Side-chain chemistry at an antibody interface with a Helicobacter HMA2 domain-containing protein

The site on this Helicobacter HMA2 domain-containing protein posed a problem of mixed chemistry. Acidic side chains and lysines lay close together on a helical face, beside hydrophobic residues and a partly polar loop, so an antibody Fv had to accommodate both kinds of charge along with nonpolar surface. All structures and binding outcomes described here were computed, and none was tested experimentally.

Target sequence: MKQITKEDIKNYKITSDDLRFISKYFSIIHHSKGRIRLRVSLSLKGAISDSQINIDSILETIKSIPAILEFKFNKLIGSITILYDNNILHSNFWDEWINGENLEKIADIINEFKKEI

Starting Fv: VH: DVQLQESGPSLVKPSQTLSLTCSVTGDSVTSESWSWIRKFPGNRLEYMGFVYDSGKLSYNPSLKSRISITRDTSKNQYYLDLNSVTTEDTATYYCANRFGSYWGQGTLVTVSA VL: DIVLTQSPATLSVTPGNSVSLSCRASQSVQSYLHWYQQKSHESPRLLIKYTRLLVSGIPSRFSGSGSGTDFTLSINSVETEDFGMYFCQQDLNDHLTFGGGTKLEIK

Predicted structure:
């Protein structure tokens, strides 16, 4: 599997459709200020195969955001835990994204953060 | 490199429509959110509105009845139309992306009889 | 409208000294507060985004702090190239607004 470089991340433009795809297959297990845990749907693997979505680029872009302090994916139980700086990236960013709300704004925020990578 | 350039008239008569063009190079007009901002005499900045990459618009409520922002993907340009101008619309007009990391050089538009 | 009130309106400083510029919001803007510099005859330049993230290429003597309604731009050891106007701007929602500005001038 090829490594995603900093240049690959800078060149990949996150769209609201990318974010809507994520919101369909990820759900919130628990969310407190600065910490969110997500459940990954078992159907994600099949959905990726049937789509043009570049899930690896999306995930690496999210990991690259300066406000992300830790990003852990447990493939065995299908969960992702993210620690983030709530003073830079407000908790509402995640709630709106996963609920499928304001996705154009969320995409703009992500794409602006990656200009600093 | 992304570059933005405003073009249009420098003098507009009251009650007319002010029309400006922003030419974008180095990026697609559909790959970012693009905005119009103006600076009045006295150094006051006003965010006029923007268009998301999706085409969704957001206008400053004080301008909503008079403003239109549109795009032309074949020319890689976006536009400002401001209807029914008065002398209070005299300002330097800038195009910029929504977050203000790219700016045009600005164009002074004077509204005068 | 979310009103941003910047103070002081004018700040006179001798190069080498440090300054702090204030921006207060009429309601919480969370962390969605950005700082711009505009020198005479130039376009605005983004310095700080999301309260404290320094934009690439901006000198490290610039820093931002605050949250909610109270925000500060700090310039450590002001240089002659720093004189000009400074604006805060919020983008909590799709109705973006600017502060009235602070003029930084040589003492």
């Amino acid at each position: 599997m090829k490594q995603i470089t900093k240049e690959d991340i800078k060149n990949y433009k996150i769209t609201s459709d990318d974010l809507r795809f994520i919101s369909k297959y990820f759900s919130i297990i628990h969310h407190s200020k600065g910490r969110i845990r997500l459940r990954v749907s078992l159907s994600l693997k099949g959905a990726i195969s049937d789509s043009q979505i570049n899930i690896d680029s999306i995930l690496e872009t999210i990991k690259s955001i300066p406000a992300i302090l830790e990003f852990k994916f447990n493939k065995l139980i299908g969960s992702i835990t993210i620690l983030y700086d709530n003073n830079i990236l407000h908790s509402n960013f995640w709630d709106e994204w996963i609920n499928g709300e304001n996705l154009e704004k969320i995409a703009d925020i992500i794409n602006e953060f990656k200009k600093e990578i | 490199d992304v570059q933005l350039q405003e073009s249009g008239p420098s003098l507009v008569k009251p009650s007319q429509t002010l029309s400006l063009t922003c030419s974008v190079t180095g990026d697609s007009v559909t790959s970012e959110s693009w905005s119009w901002i103006r600076k009045f005499p006295g150094n006051r900045l006003e965010y006029m509105g923007f268009v998301y990459d999706s085409g969704k618009l957001s206008y400053n409520p004080s301008l909503k009845s008079r403003i239109s922002i549109t795009r032309d993907t074949s020319k890689n340009q976006y536009y400002l139309d401001l209807n029914s101008v008065t002398t209070e619309d005299t300002a330097t007009y800038y195009c910029a992306n929504r977050f203000g990391s790219y700016w045009g050089q600005g164009t002074l538009v004077t509204v005068s009889a | 409208d979310i009103v941003l009130t910047q103070s002081p309106a004018t700040l006179s400083v001798t190069p080498g000294n440090s300054v702090s510029l204030s921006c207060r919001a009429s309601q919480s803007v969370q962390s969605y507060l950005h700082w711009y510099q505009q020198k005479s005859h130039e376009s605005p330049r983004l310095l700080i985004k999301y309260t404290r993230l320094l934009v690439s290429g901006i000198p490290s003597r610039f820093s931002g702090s605050g949250s909610g309604t109270d925000f500060t731009l700090s310039i450590n050891s002001v240089e002659t190239e720093d004189f000009g106007m400074y604006f805060c701007q919020q983008d909590l929602n799709d109705h973006l607004t600017f502060g009235g500005g602070t003029k930084l001038e040589i003492k």

Numbering is sequential along each chain and follows no antibody scheme. Binder residues are labeled heavy or light, and residues with neither label belong to the target.

(1) Heavy S54L and light V55P changed residues that only grazed target Glu104 and Glu116, respectively. The prediction was for no real difference in affinity, and the starting design remained the current lead. Heavy Leu54 brushed Ser16 and light Pro55 stayed marginal to Glu116, so neither appeared to add a substantial contact.

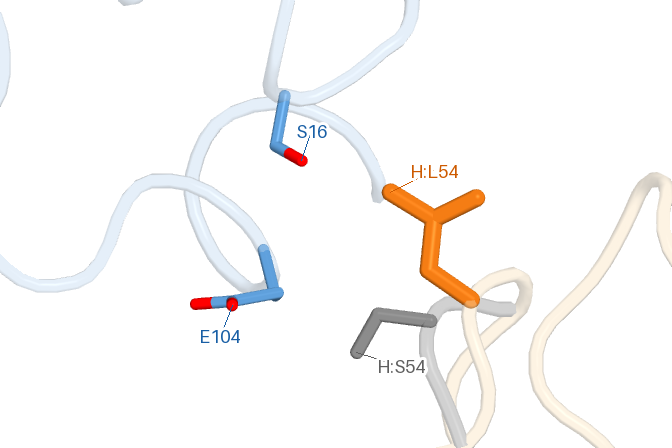
Heavy S54L near Ser16 and Glu104, with the old side chain gray, the new one orange and target residues blue. Here and below, any dashes link polar atoms that lie close in one sampled model; the text counts only contacts that most of the models share.

(2) Light L33F, S56N and D91S came together. Light Leu33 had no stable target contact, light Ser56 hydrogen-bonded through its backbone to Glu116, and light Asp91 grazed Lys105. Predicted affinity rose, and this variant became the current lead. Light Asn56 added a side-chain hydrogen bond and packing against Glu116. The other two new residues made no stable target contact, although they may have helped indirectly.

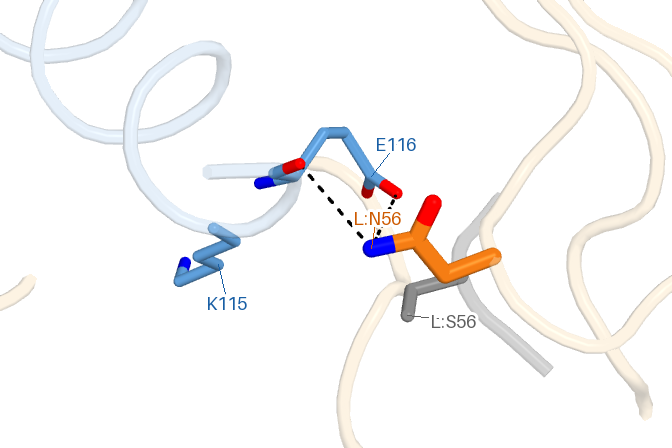
Light S56N beside target Lys115 and Glu116.

(3) Light Q30L, T51A and N56S replaced a glutamine hydrogen-bonded to His90, a threonine grazing Asn87 and the asparagine on Glu116. The modeled variant bound about as well as the current lead and was not kept. Light Leu30 only packed against His90, light Ser56 kept just its backbone bond, and light Arg52 gained contact with Asn87. The asparagine's extra contacts therefore seemed dispensable.

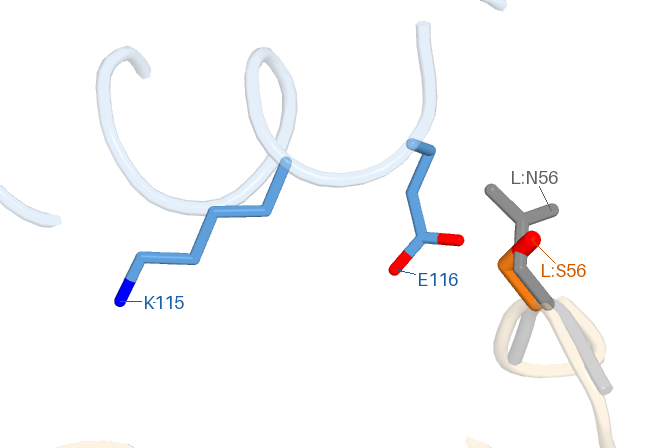
Light N56S beside target Lys115 and Glu116.

(4) Heavy S101E and light Q30F replaced a serine hydrogen-bonded to Glu112 and Lys115 and the glutamine bonded to His90. The pair appeared to diminish computed affinity. Heavy Glu101 formed a salt bridge with Lys115 but lay close to Glu112 and Glu116, where repulsion may have outweighed it. Light Phe30 rested against His90 without a hydrogen bond, and heavy Phe99 and light Tyr32 lost their packing on Ile109.

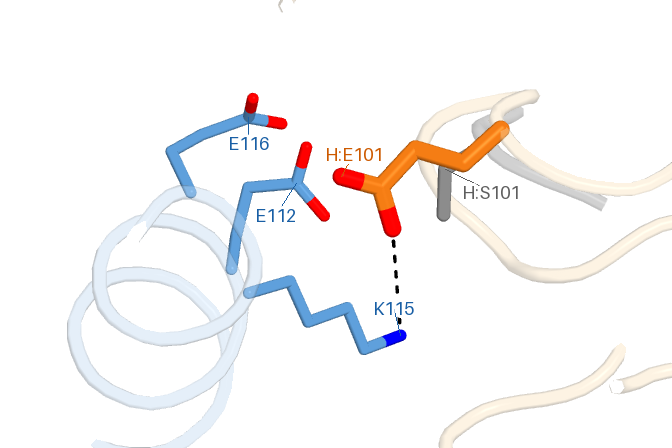
Heavy S101E among target Glu112, Lys115 and Glu116.

(5) Heavy R98F and light T51W put aromatic rings in place of an arginine salt-bridged to Asp108 and the threonine at the edge of Asn87. A large impairment of predicted binding followed. The complex could not be modeled reliably, so new contacts were unknown. Loss of the charge pair was a plausible cause, as was the bulk of the tryptophan.

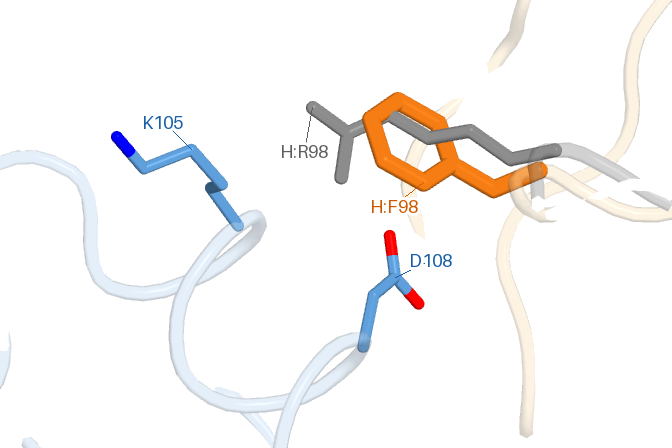
Heavy R98F with target Lys105 and Asp108.

(6) Heavy D53Y, R98D and F99H changed an aspartate with no stable target contact, the arginine paired with Asp108, and a phenylalanine lying against Asp108, Ile109 and Glu112. According to the model, recognition was severely impaired. Again no dependable binding geometry emerged. An acid facing Asp108 would be expected to repel it, but that effect was not isolated.

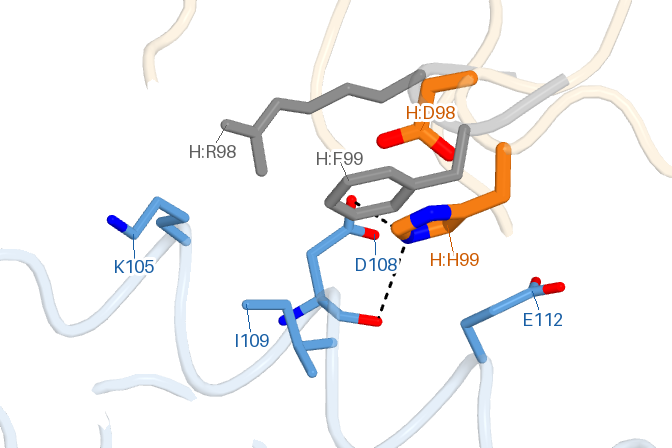
Heavy F99H and R98D with target Lys105, Asp108, Ile109 and Glu112.

(7) Heavy F99S removed the same ring from Asp108, Ile109 and Glu112, while light N56S restored serine opposite Glu116. The estimate was a gain in affinity, making this the current lead. Heavy Ser99 hydrogen-bonded to Glu112, and light Ser56 bonded to Glu116 through both backbone and side chain. Because light N56S had appeared in a neutral variant, the heavy substitution was the likelier contributor, perhaps because a smaller residue suited these acidic surroundings.

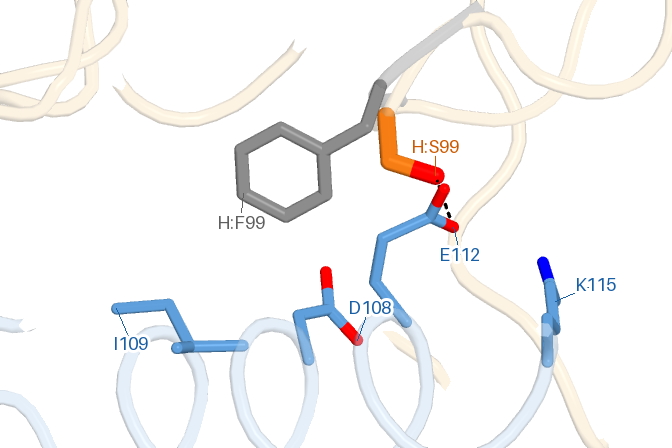
Heavy F99S near target Asp108, Ile109, Glu112 and Lys115.

(8) Heavy S101D and light S31H replaced two serines, the first bridging Glu112 and Lys115, the second hydrogen-bonded to the target backbone at Ile88 and His90. Predicted affinity fell sharply relative to the current lead. Heavy Asp101 paired with Lys115, but heavy positions 99 and 101 both lost their bonds to Glu112, and light His31 shifted to Asn87. Disruption of either hydrogen-bond network could have been responsible.

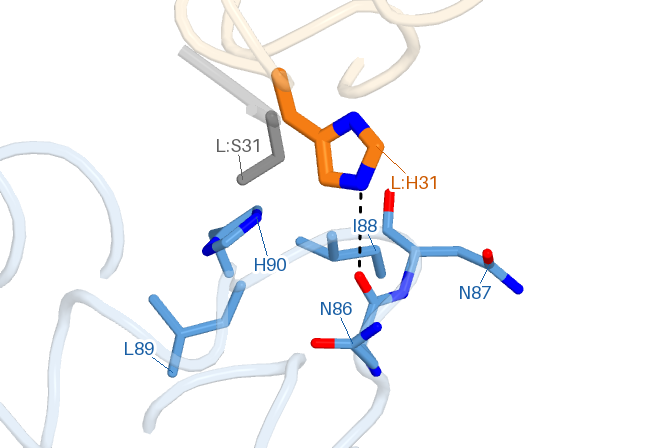
Light S31H beside the target loop from Asn86 to His90.

(9) Heavy S101V, light V55P and light L92W changed the bridging serine, a valine grazing Glu116 and a leucine whose backbone bonded to Lys105. The modeled variant bound less well than the current lead. Light Trp92 kept the backbone bond and reached His90, but heavy Val101 made no stable contact, and heavy Ser99 lost its bond to Glu112. The added packing apparently did not compensate for the lost polar contacts.

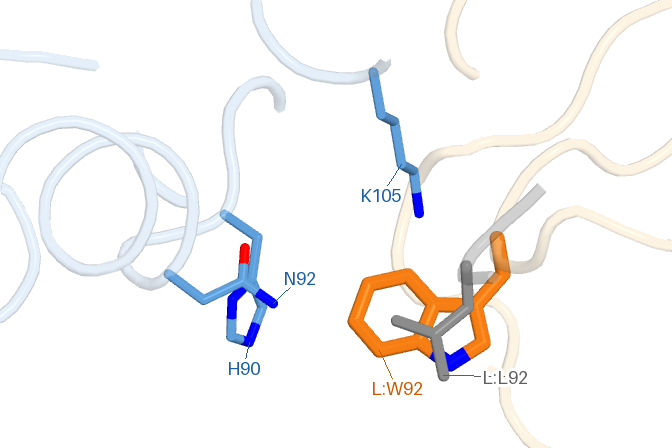
Light L92W near target His90, Asn92 and Lys105.

(10) Heavy D27E and light R52W altered residues salt-bridged to Lys13 and Asp85, respectively. Together they seemed to weaken modeled binding. Heavy Glu27 kept its bridge, whereas light Trp52 preserved the arginine's packing against Ile88 but could not pair with Asp85. That lost charge pair was the likeliest cause, though hydrogen bonds to Glu112 and His90 also disappeared elsewhere.

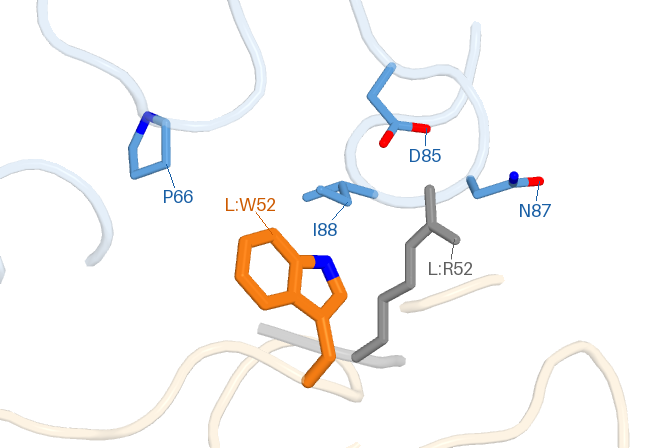
Light R52W near target Pro66, Asp85, Asn87 and Ile88.

(11) Heavy S31E changed a serine resting against Lys13, and light K49N changed a framework lysine salt-bridged to both Glu112 and Glu116. The computed result was impaired binding. Heavy Glu31 added a backbone hydrogen bond to Lys13, but light Asn49 scarcely reached Glu112. The short, neutral amide probably left the two glutamates without a countercharge from the binder.

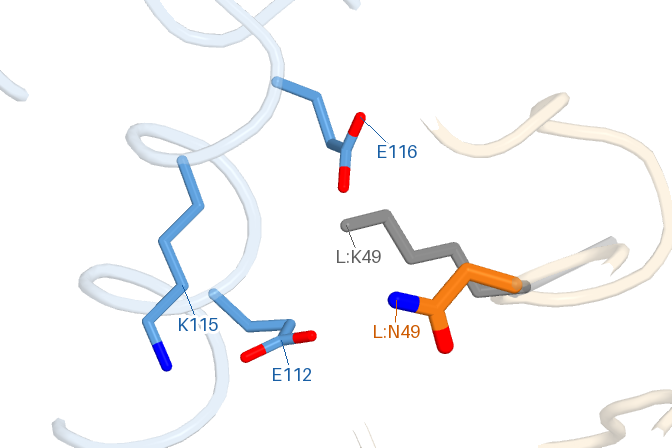
Light K49N facing target Glu112, Lys115 and Glu116.

(12) Heavy D27E and S31A altered two contacts with Lys13, and light L53V shortened a leucine lying against Phe113. In the model, recognition was essentially unchanged, and the current lead was retained. The salt bridge and packing at Lys13 persisted, and light Val53 touched both Ile88 and Phe113. These conservative substitutions apparently preserved the chemistry that mattered.

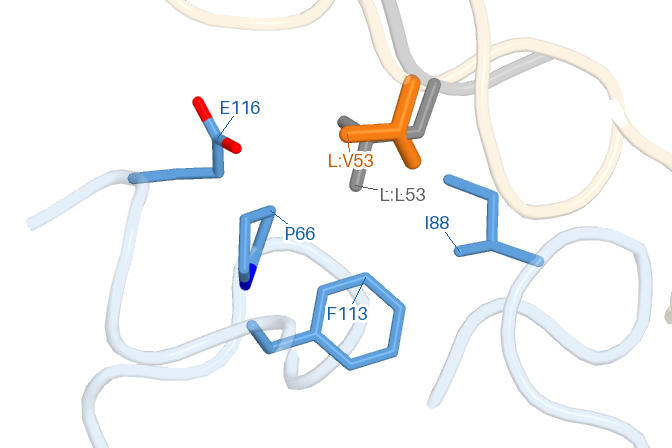
Light L53V among target Pro66, Ile88, Phe113 and Glu116.

(13) Heavy Y52D and S99A replaced a tyrosine spanning Glu104, Lys105 and Asp108 and the serine bonded to Glu112. The prediction was a large loss of affinity. Heavy Asp52 covered only Glu104 and brought a like charge close to it, while heavy Ala99 touched Glu112 without a hydrogen bond. Repulsion and lost contacts were both possible causes.

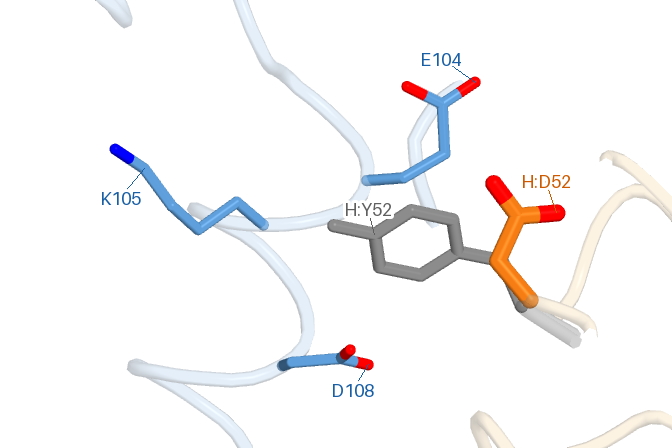
Heavy Y52D near target Glu104, Lys105 and Asp108.

(14) Heavy Y52T and S99V replaced the same tyrosine on Glu104, Lys105 and Asp108 and the same serine on Glu112. Predicted affinity rose, and the variant became the current lead. Heavy Thr52 packed against Glu104, while heavy Val99 only grazed Glu112. New backbone-mediated hydrogen bonds joined heavy Ser33 to Asp108 and heavy Asp53 to Ser16, suggesting that the loops had settled differently. Since neither the ring nor the serine hydroxyl proved essential, the preceding loss probably reflected the aspartate's charge.

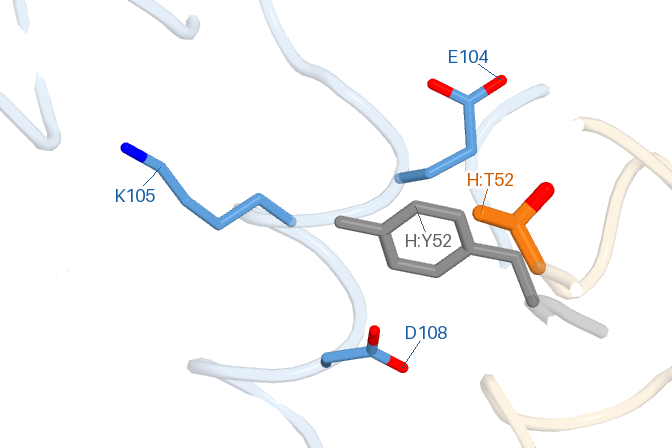
Heavy Y52T near target Glu104, Lys105 and Asp108.

(15) Heavy R98Q and light Y50L replaced the arginine, now packed against Lys105 and Asp108, and a tyrosine covering Ile109, Glu112 and Phe113. The variant was predicted to bind far less well than the current lead. No reliable arrangement of the complex was found. Shortening two broadly contacting side chains may have removed too much support along the helix.

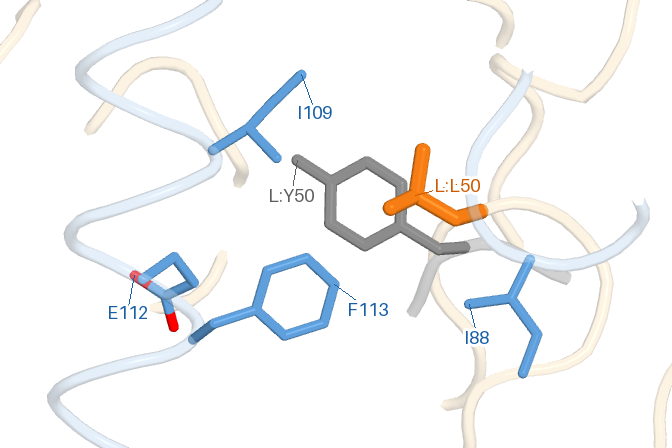
Light Y50L with target Ile88, Ile109, Glu112 and Phe113.

(16) Heavy S33N and N97P changed a serine bonded to Asp108 through backbone and side chain, and an asparagine grazing Glu112 and Lys115. The pair appeared to diminish computed affinity greatly. Heavy Asn33 kept only the side-chain bond, heavy Pro97 made no stable contact, and contacts with Ser16 and Glu104 were lost nearby. Proline may have distorted its loop, or the larger asparagine may have fitted poorly.

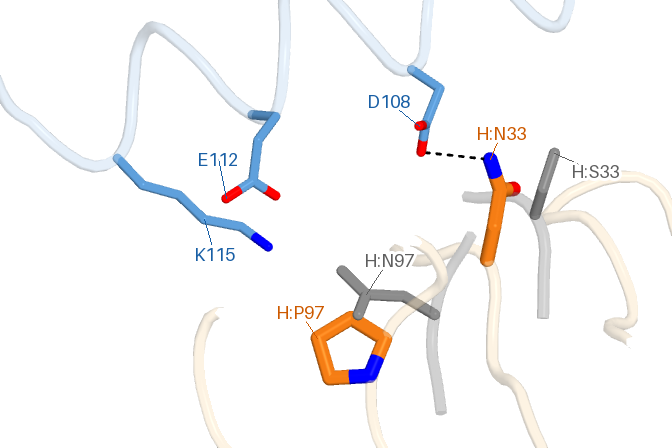
Heavy S33N and N97P near target Asp108, Glu112 and Lys115.

(17) Heavy D53N, heavy R98N and light Y32F changed an aspartate bonded to Ser16 near Glu104, the arginine against Lys105 and Asp108, and a tyrosine on Ile109. Severe impairment of predicted binding followed. Light Phe32 still covered Ile109, but both asparagines made only glancing contacts, and heavy Lys56 lost its salt bridge to Glu104. The heavy-chain losses probably outweighed any relief of repulsion at Glu104.

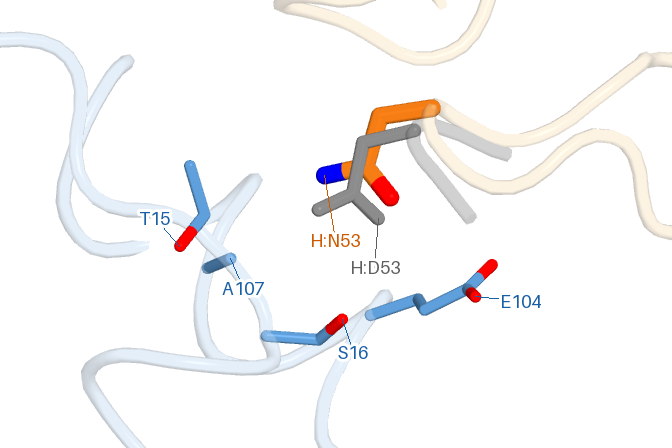
Heavy D53N near target Thr15, Ser16, Glu104 and Ala107.

(18) Heavy S33L and N97L replaced the serine bonded to Asp108 and the asparagine bordering Glu112 and Lys115. By the model's estimate, recognition was impaired. Heavy Leu33 touched Asp108 without hydrogen bonding, heavy Leu97 remained peripheral, and heavy Ser101 lost its bond to Lys115. A hydrocarbon side chain was probably a poor partner for the Asp108 carboxylate.

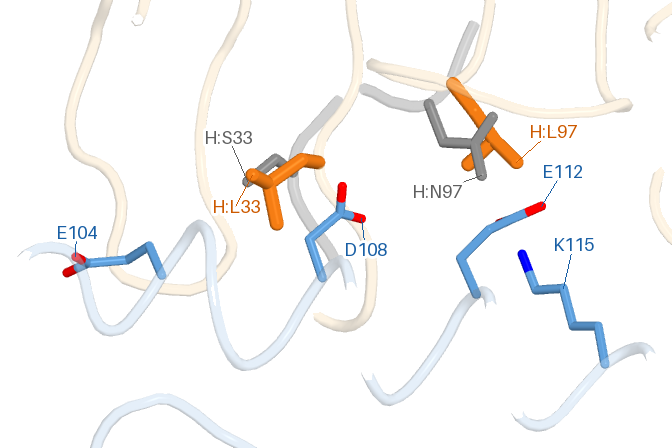
Heavy S33L and N97L near target Glu104, Asp108, Glu112 and Lys115.

Variant 14 was the best design overall and was predicted to bind far better than the starting Fv, with a confidently modeled interface. It carried heavy Y52T and F99V and light L33F and D91S, with light position 56 having returned to serine.

Final Fv: VH: DVQLQESGPSLVKPSQTLSLTCSVTGDSVTSESWSWIRKFPGNRLEYMGFVTDSGKLSYNPSLKSRISITRDTSKNQYYLDLNSVTTEDTATYYCANRVGSYWGQGTLVTVSA VL: DIVLTQSPATLSVTPGNSVSLSCRASQSVQSYFHWYQQKSHESPRLLIKYTRLLVSGIPSRFSGSGSGTDFTLSINSVETEDFGMYFCQQSLNDHLTFGGGTKLEIK

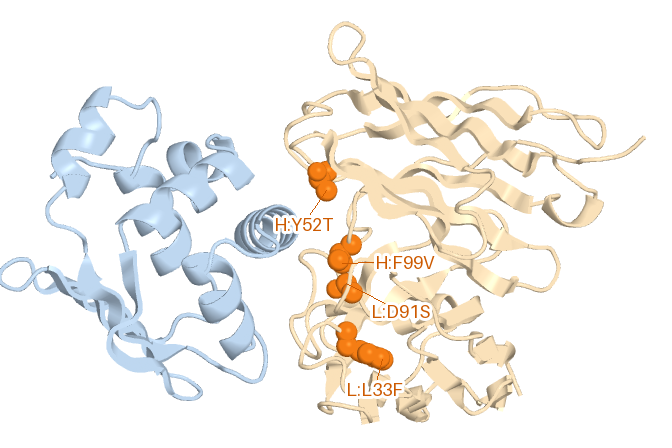
The final complex, with the target pale blue, the binder pale orange and side chains that differ from the start as orange spheres.

Overall, the predictions favored basic side chains opposite the target's acids: light Lys49 at Glu112 and Glu116, light Arg52 at Asp85, heavy Lys56 at Glu104 and heavy Arg98 beside Asp108. Every variant lacking heavy Arg98 fared far worse, although each carried other substitutions. Small hydroxyl side chains were favored at heavy Ser33, against Asp108, and heavy Ser101, between Glu112 and Lys115. Light Tyr32, Tyr50 and Leu53 supplied nonpolar cover for target Ile109 and Phe113, while light Ser31 held the loop backbone at Ile88. Compact, uncharged residues were preferred together at heavy positions 52 and 99. The predictions argued against placing acids at heavy positions 52, 98 or 101, removing the basic residues, or trading the serine hydrogen bonds at heavy positions 33 and 101 for hydrophobic bulk.